Shaping a minibinder for a Bacteroidales response regulator

A tryptophan at the end of a beta strand marks one edge of the site considered here, which continues along that strand and across to the last helix of the chain. The target is a response regulator transcription factor from Bacteroidales.

Target sequence: MKILVIEDEQPNFLRLKKLLSEIDPKCTIDGPLVSQTAVREYFLQGYAPDIVISDIRLSDGLVFDAFDEMNVNTRIIFTTAYSEYAVKAFNYNSIHYLLKPIVREELAAAIDKALRQNPERLSDILPLAGQPVRKRFLVPWRDGFEIVKVEDVAYLSHDCGTLRLFLNSGASFPLEMTIDDCESQLPPEMFFRANRQYIVNINSIRKLVSFWDRKIKVVLTDFPEVEILVSRDKSKTLRQWLDQ

The starting binder has three helices and 69 residues: MSEAEEELEDEFALFEVVFRRLRRQGASRERLEESVRDYREEYARYGGQPEYEPQYRRLLRRVERLINQ

Co-folded model of the target and the binder:
């Protein structure tokens, strides 16, 4: 059995190599491939591994960009440092994931499950336009969690190192993620990144007004005291986003 | 066009892009009328000055056409 490893951090590769040797001592391990360029070169040479174990994020971008236009049939298992919720959302596309640090029993189960499936064309594994959009948040509440639907979020604010979501009801909750990661997960037709601090929901916008220095002030229906400014340079992007 | 006239056109453009988006999303007549009232309140600070009166009237006629489409 030939296994290709795509991983740009040597300690992670050495751990994975050790686990694979324990699971199947007869397997052959190619790699590690550390960049999109190396991945493209490997498959263009005509190599066809039985299984690919790949990090999602490489130093030069997402591994999906390297798989584009590759007509090689294989089985793929992704590895990720993302939280359980990001992995669960991605699993709705029938792709196997392992959360780092990789546990031997989970790796063995993922390999066994992958081998029971027919190989798929590598270019067909990519979801076009990126990943599934987030539909809900799990937020801390008392001794447990509460489910917050994204359509109920009026805006998000990053303040003093913490991202918070604000509901149309007036309630707010902290999130354990960056505003950049949150932006990438939210439905882009519903949410707009106004500036470094704010993401706004289209359904929460009451009006836009001119502001000093050719900025645009976004006025929210239920949060009239919140000052959300869009820079001169981003005002064209805002208008185009609204014109959709 | 003077700076004041340019500002009036810019305020209308901001109102129009939001209004058209709300209508495409199926916003209620009440919400669309609220958007028109917001524009009129924002514009009212200019409404007593003779030099802006012709432009103000043209912009209001455009608002009326917009809400009736």
């Amino acid at each position: 059995m030939k296994i290709l490893v795509i991983e740009d951090e040597q300690p992670n590769f050495l751990r994975l190599k050790k686990l694979l040797s324990e699971i199947d001592p007869k397997c052959t391990i190619d790699g590690p491939l550390v960049s999109q360029t190396a991945v493209r070169e490997y498959f263009l040479q005509g190599y066809a591994p039985d299984i690919v174990i790949s990090d999602i994020r490489l130093s030069d971008g997402l591994v999906f960009d390297a798989f584009d236009e590759m007509n090689v049939n294989t089985r793929i298992i992704f590895t990720t440092a993302y939280s359980e919720y990001a992995v669960k959302a991605f699993n709705y596309n029938s792709i196997h994931y392992l959360l780092k640090p990789i546990v031997r029993e989970e790796l063995a189960a993922a390999i066994d499950k992958a081998l029971r499936q027919n190989p798929e064309r590598l270019s067909d594994i990519l979801p076009l336009a990126g990943q599934p959009v987030r539909k809900r948040f799990l937020v801390p509440w008392r001794d447990g969690f509460e489910i917050v639907k994204v359509e109920d979020v009026a805006y998000l604010s990053h303040d003093c190192g913490t991202l918070r979501l604000f509901l149309n009801s007036g309630a707010s909750f902290p999130l354990e993620m960056t505003i950049d990661d949150c932006e990438s997960q939210l439905p882009p037709e519903m949410f707009f990144r106004a500036n470094r601090q704010y993401i706004v929901n289209i359904n929460s916008i009451r009006k836009l007004v001119s502001f000093w220095d050719r900025k645009i002030k976004v006025v929210l229906t239920d949060f009239p005291e919140v000052e959300i400014l869009v820079s001169r340079d981003k005002s064209k992007t805002l208008r185009q986003w609204l014109d959709q | 066009m003077s700076e004041a006239e340019e500002e009036l056109e810019d305020e209308f453009a901001l109102f129009e892009v939001v209004f058209r988006r709300l209508r495409r999303q199926g916003a209620s007549r009440e919400r669309l009328e609220e958007s028109v009232r917001d524009y009129r309140e924002e514009y009212a600070r200019y409404g007593g000055q003779p030099e802006y009166e012709p432009q103000y009237r043209r912009l209001l006629r455009r608002v009326e056409r917009l809400i009736n489409q």

All structures here are predicted, and every binding outcome comes from scoring their interfaces, with nothing measured. Mutations are always in the binder, and residues numbered above 69 belong to the target. Each variant is built on, and compared with, the best design so far, initially the starting binder.

Q: In the first helix, Leu14 packs against the target's Leu208, Val209 and Ile216, Val18 rests on Leu208, and Arg24 hydrogen-bonds to the backbone of Leu242, Asp243 and Gln244. What happens with tyrosine in place of Leu14, serine in place of Val18 and phenylalanine in place of Arg24?

A: Computed binding goes down sharply, and no reliable pose emerges. The mutations plausibly disturb both nonpolar packing and hydrogen bonding, but their effects cannot be separated.

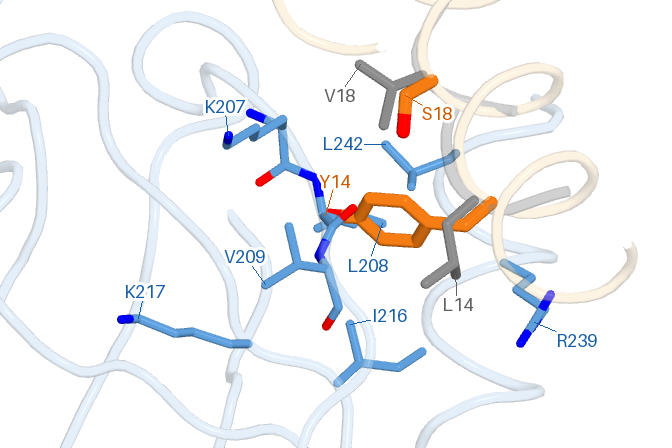
Tyrosine in place of Leu14 and serine in place of Val18, overlaid on the earlier pose near Leu208 and Ile216, with old side chains gray, new ones orange and target residues blue. In every panel, a dashed line is a polar contact in that particular model; the description keeps to bonds found in a majority of the models.

Q: What about isoleucine in place of Leu14, with arginine in place of Glu51 and methionine in place of Leu60, two third-helix residues without lasting target contact?

A: This is a far poorer predicted binder, with uncertain placement. Isoleucine branches closer to the backbone than leucine and may fit the Leu208 patch badly, though the other mutations could affect the fold.

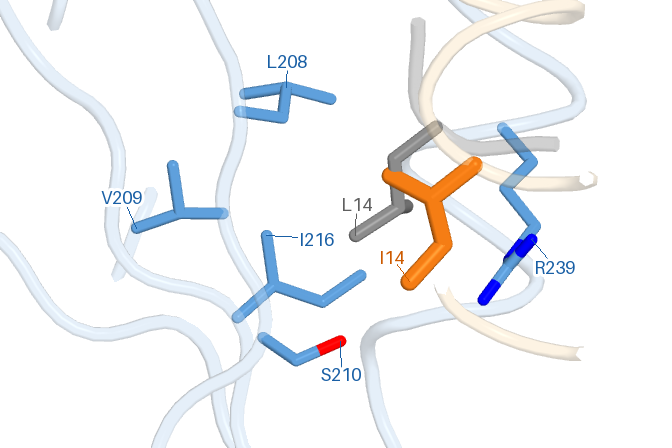
Isoleucine in place of Leu14, near Leu208, Val209 and Ile216.

Q: Asp10 grazes Ser210, while Glu42, on the second helix, grazes Lys207 and Val209. What follows from glutamate in place of Asp10 and isoleucine in place of Glu42?

A: Predicted affinity is about unchanged, and the variant is not kept. Glu10 brushes Ser210 and Arg239, Ile42 brushes Val209, and Arg21 gains a hydrogen bond to the Gln244 backbone. Both mutated positions remain peripheral.

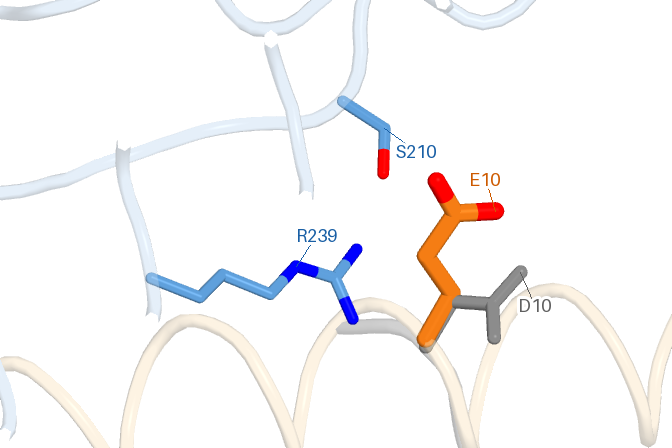
Glutamate in place of Asp10, beside Ser210 and Arg239.

Q: Glu11 hydrogen-bonds to the backbone and side chain of Ser210. How does the binder fare with asparagine in place of Glu11, tyrosine in place of Leu14 and tyrosine in place of Glu42?

A: It is far inferior by the score and has no dependable pose. Asparagine may be too short to reach the strand, and Tyr14 too bulky for the leucine's space.

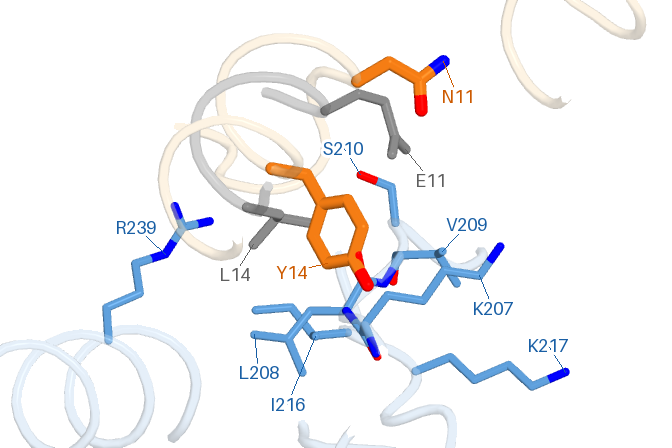
Tyrosine in place of Leu14 and asparagine in place of Glu11, overlaid on the earlier pose near Leu208 and Ser210.

Q: Glu34, on the second helix, forms a salt bridge with Arg206. What comes of phenylalanine in place of Glu34, together with isoleucine in place of Leu14?

A: Predicted affinity decreases greatly, leaving the binder's position unresolved. Phenylalanine cannot pair charges with Arg206, which may compound a poor fit at position 14.

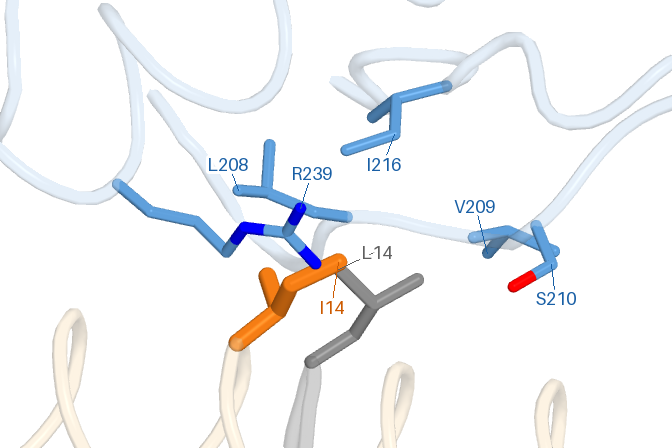
Isoleucine in place of Leu14, with Leu208, Ser210 and Ile216.

Q: Asp10 and Glu11 both lie by Ser210, whereas Tyr39 in the second helix has no regular target partner. What about glutamate in place of Asp10, glutamine in place of Glu11 and phenylalanine in place of Tyr39?

A: This variant is expected to be a stronger binder, and all three mutations carry forward. Gln11 hydrogen-bonds to the backbones of both Leu208 and Ser210, while Glu10 only skims Ser210 and Phe39 stays off the target. Elsewhere, Glu42 settles against Val209 and Arg21 stops packing against Leu242. An amide both donates and accepts hydrogen bonds, which suits exposed strand backbone, so Gln11 is a plausible, though unisolated, contributor.

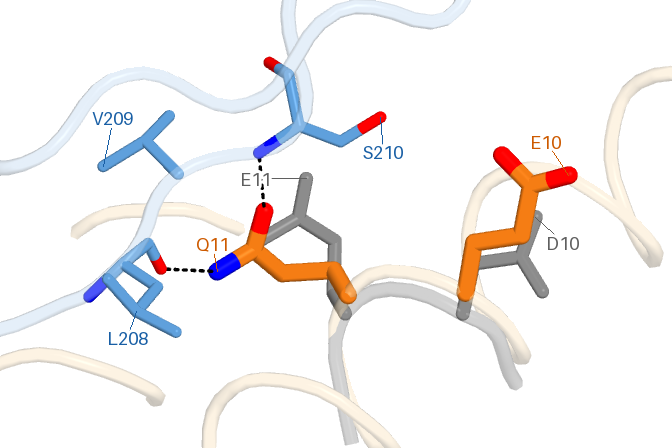
Glutamine in place of Glu11 and glutamate in place of Asp10, along Leu208, Val209 and Ser210.

Q: Glu42 now forms a salt bridge with Lys207, and Leu14 also touches Ser210. Suppose the binder has lysine in place of Glu10, histidine in place of Leu14 and leucine in place of Glu42?

A: Computed binding goes far down, with no convincing pose. Polar histidine probably suits the nonpolar patch poorly, and Lys10 would bring positive charge near Arg239.

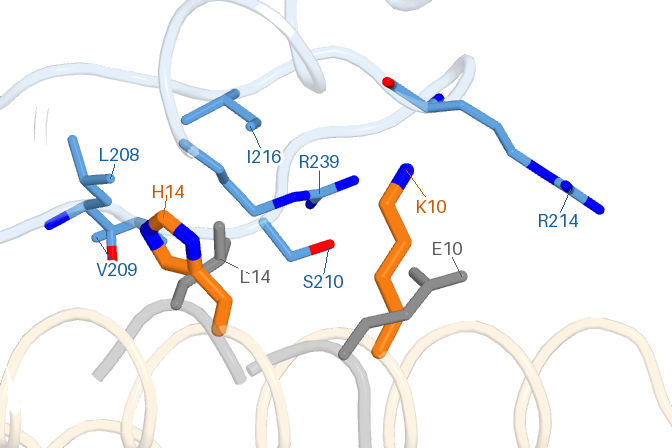
Histidine in place of Leu14 and lysine in place of Glu10, overlaid on the earlier pose near Ile216 and Arg239.

Q: Arg21, in the first helix, lies against Ile202 and hydrogen-bonds to the Gln244 backbone. What results from glycine in place of Arg21 and phenylalanine in place of Leu14?

A: A much weaker binder is expected, and its placement is unreliable. Glycine removes the arginine's contacts and may loosen the helix, while the ring may crowd position 14.

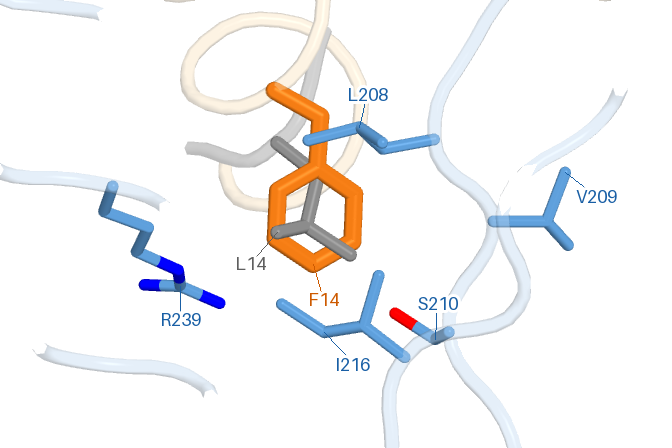
Phenylalanine in place of Leu14, near Leu208, Val209 and Ile216.

Q: Arg24 bonds to the backbone of Leu242 and Asp243 and pairs with the Asp243 charge. What about tyrosine in place of Arg24, threonine in place of Glu10 and aspartate in place of Glu42?

A: Predicted affinity decreases steeply. Thr10 remains marginal and Asp42 keeps the Lys207 salt bridge, but Tyr24 finds no stable partner. Hydrogen bonds from Gln11 to Ser210 and Gln25 to Asn203 disappear, despite gains that include a Glu6 salt bridge with Arg214. Losing the arginine's hold is a likely cause.

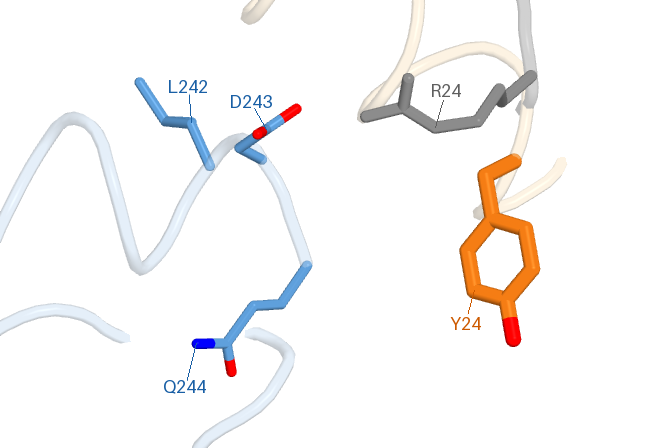
Tyrosine in place of Arg24, with Leu242, Asp243 and Gln244.

Q: Arg21 meets Ile202 and Gln244, and Glu34 pairs with Arg206. What happens with leucine in place of Arg21 and arginine in place of Glu34?

A: The variant is a much poorer predicted binder. It adopts a different pose, with Leu21 against His96, Glu120 and Ile125 and Arg34 unpartnered. Reversing the charge opposite Arg206 and removing a hydrogen bond probably disfavor the original site.

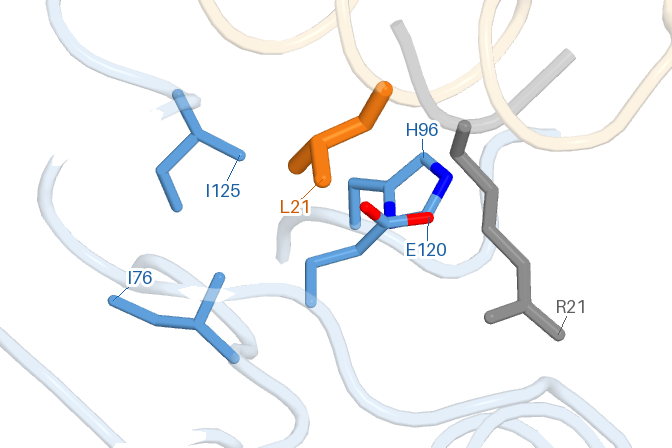
Leucine in place of Arg21, with the old binder overlaid on the new pose near His96, Glu120 and Ile125.

Q: And methionine in place of Glu10, at the fringe by Ser210, with valine in place of Arg21?

A: Computed binding goes down heavily, and no pose can be trusted. Valine cannot supply the arginine's reach or hydrogen bonding, although removing the acid at position 10 may matter too.

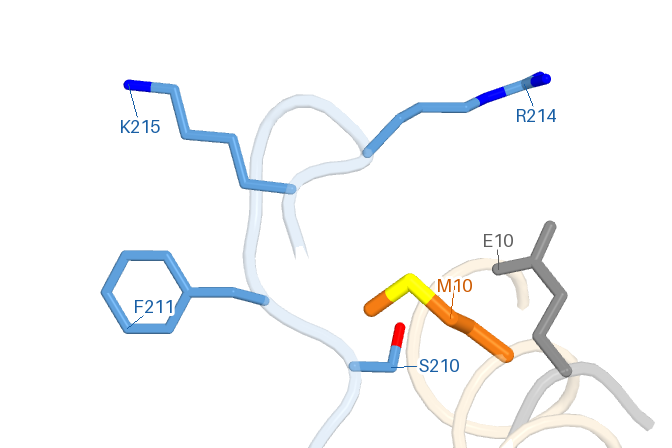
Methionine in place of Glu10, overlaid on the earlier pose near Ser210, Phe211 and Arg214.

Q: Glu16 in the first helix has no consistent target contact, while Glu42 meets Lys207 and Val209. What follows from aspartate in place of Glu10, glutamine in place of Glu16 and glutamine in place of Glu42?

A: The result is inferior by the score. Asp10 still grazes Ser210, and Gln42 keeps the Val209 contact but loses the salt bridge. Removing two negative charges may reduce attraction to this largely basic site.

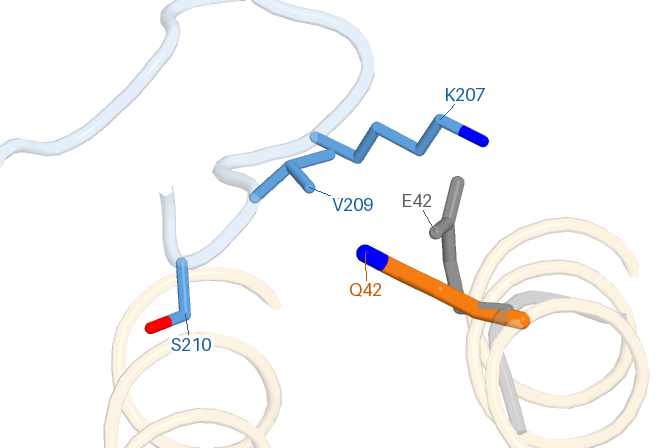
Glutamine in place of Glu42, beside Lys207 and Val209.

Q: Ala13, next to Leu14, makes no sustained target contact. What about glycine in place of Ala13, with isoleucine in place of Glu42, the partner of Lys207?

A: Predicted affinity increases, making this the best design so far. Ile42 only brushes Lys207 and Val209, but Leu14 gains packing against Arg239 and Arg20 forms a salt bridge with Asp243. The Lys207 bridge is evidently dispensable here. Since Ile42 appears earlier in a neutral variant, glycine may let the first helix settle differently, but neither mutation is tested alone.

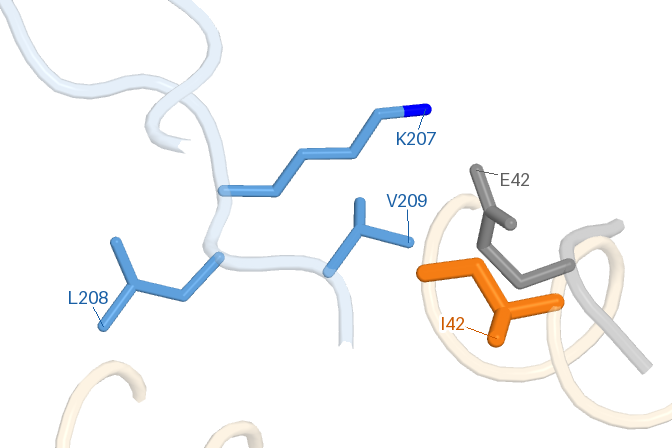
Isoleucine in place of Glu42, beside Lys207, Leu208 and Val209.

Q: Gln55 and Ile67 sit in the third helix, off the interface. What comes of tyrosine in place of Gln55 and leucine in place of Ile67?

A: This is expected to be a weaker binder. Neither new residue engages the target, yet Arg20 loses its Asp243 bridge and Arg31 its hydrogen bond to the Ile205 backbone. The contacts do not explain this indirect effect.

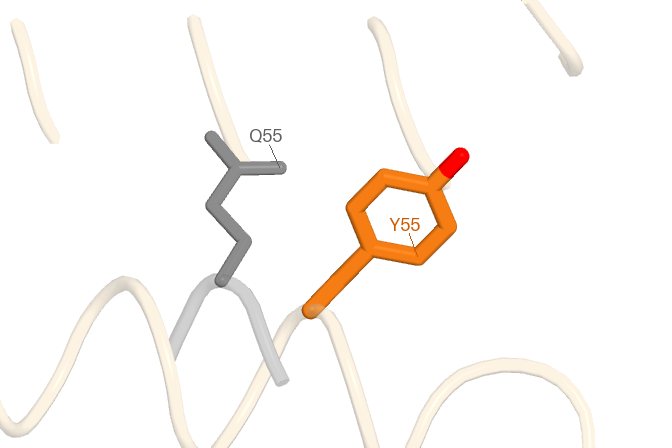
Tyrosine in place of Gln55, with the old binder overlaid on the new pose and no target residue close enough to draw.

Q: Leu14 now nestles among Leu208, Ser210, Ile216 and Arg239, and Glu34 still pairs with Arg206. What about alanine in place of Leu14, aspartate in place of Glu34 and glutamate in place of Ile42?

A: By the score it is greatly inferior, without a credible pose. Alanine probably leaves the patch underfilled, and the shorter acid may struggle to reach Arg206.

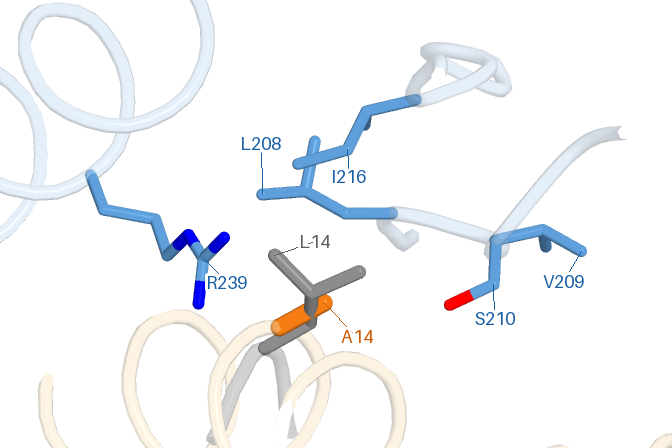
Alanine in place of Leu14, with Leu208, Ile216 and Arg239.

Q: Glu3, early in the first helix, lightly touches Trp212 and Asp213. How does phenylalanine in place of Glu3 fare alongside methionine in place of Leu14?

A: Computed binding goes down a long way, and the docking is uncertain. Methionine is nonpolar but more flexible than leucine, suggesting that shape matters at position 14, though Phe3 may share responsibility.

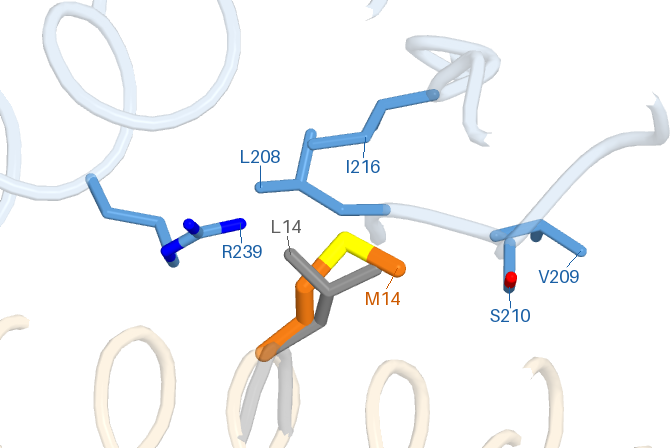
Methionine in place of Leu14, overlaid on the earlier pose near Leu208 and Ile216.

Q: Glu10 now forms a salt bridge with Arg239, while Glu7 skims Ser210, Phe211 and Trp212. What results from glutamine in place of Glu3, lysine in place of Glu7 and methionine in place of Glu10?

A: It is a far poorer predicted binder, with no settled pose. Removing three acids and adding a base probably spoils the charge match with Arg214 and Arg239.

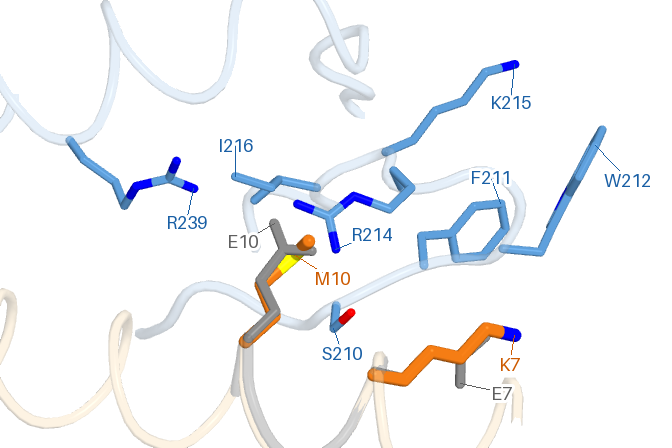
Methionine in place of Glu10 and lysine in place of Glu7, overlaid on the earlier pose near Trp212, Arg214 and Arg239.

Q: Gln11 holds the backbone of Leu208 and Ser210, next to the Glu10 salt bridge. What about aspartate in place of Glu10, leucine in place of Gln11 and threonine in place of the peripheral Ile42?

A: Predicted affinity decreases drastically, and the binder cannot be placed reliably. The leucine side chain forms no hydrogen bonds, a likely cost, and aspartate may fall short of Arg239.

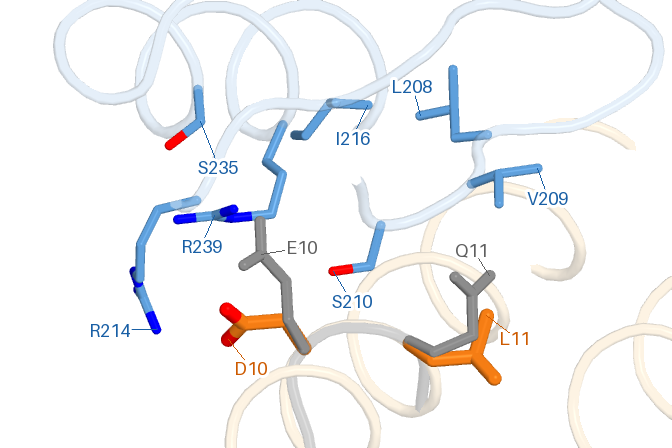
Aspartate in place of Glu10 and leucine in place of Gln11, overlaid on the earlier pose near Leu208, Ser210 and Arg239.

The best design overall carries Glu10, Gln11, Gly13, Phe39 and Ile42. It is a better predicted binder than the start, with a confidently modelled interface.

Final sequence: MSEAEEELEEQFGLFEVVFRRLRRQGASRERLEESVRDFREIYARYGGQPEYEPQYRRLLRRVERLINQ

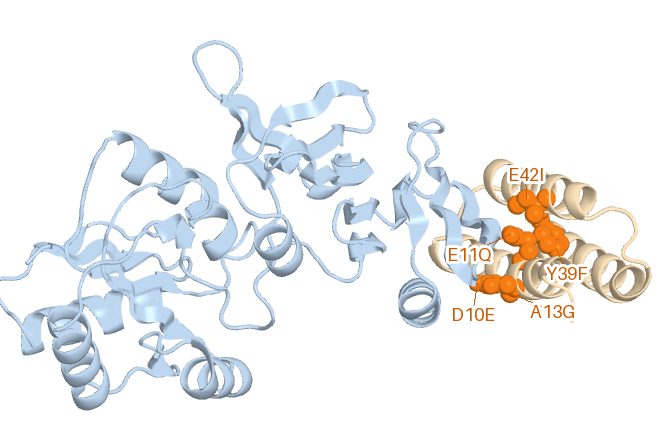
The whole final complex, with the target pale blue, the binder pale orange and side chains that differ from the start as orange spheres.

The predictions favor a first helix with a nonpolar center: Leu14 against Leu208 and Ile216, flanked by Val17 on Leu242 and Val18 on Leu208. Beside it, they favor glutamine at 11 for the strand backbone and glutamate at 10 for Arg239. Arginines at 20, 21 and 24 hold the target's acidic chain end, and Gln25 bonds to Asn203. From the second helix, Arg31 reaches the backbone of Ile205 and Arg206, and acids at 34 and 38 pair with Arg206, while position 42 can do without a charge.

The predictions argue against replacing Leu14, whether with a larger, smaller or differently shaped side chain. They also disfavor removing Arg21 or Arg24, putting a shorter or nonpolar residue at 11, and placing positive charge opposite the target's arginines. Each of these cautions is inferred from mutations made in combination.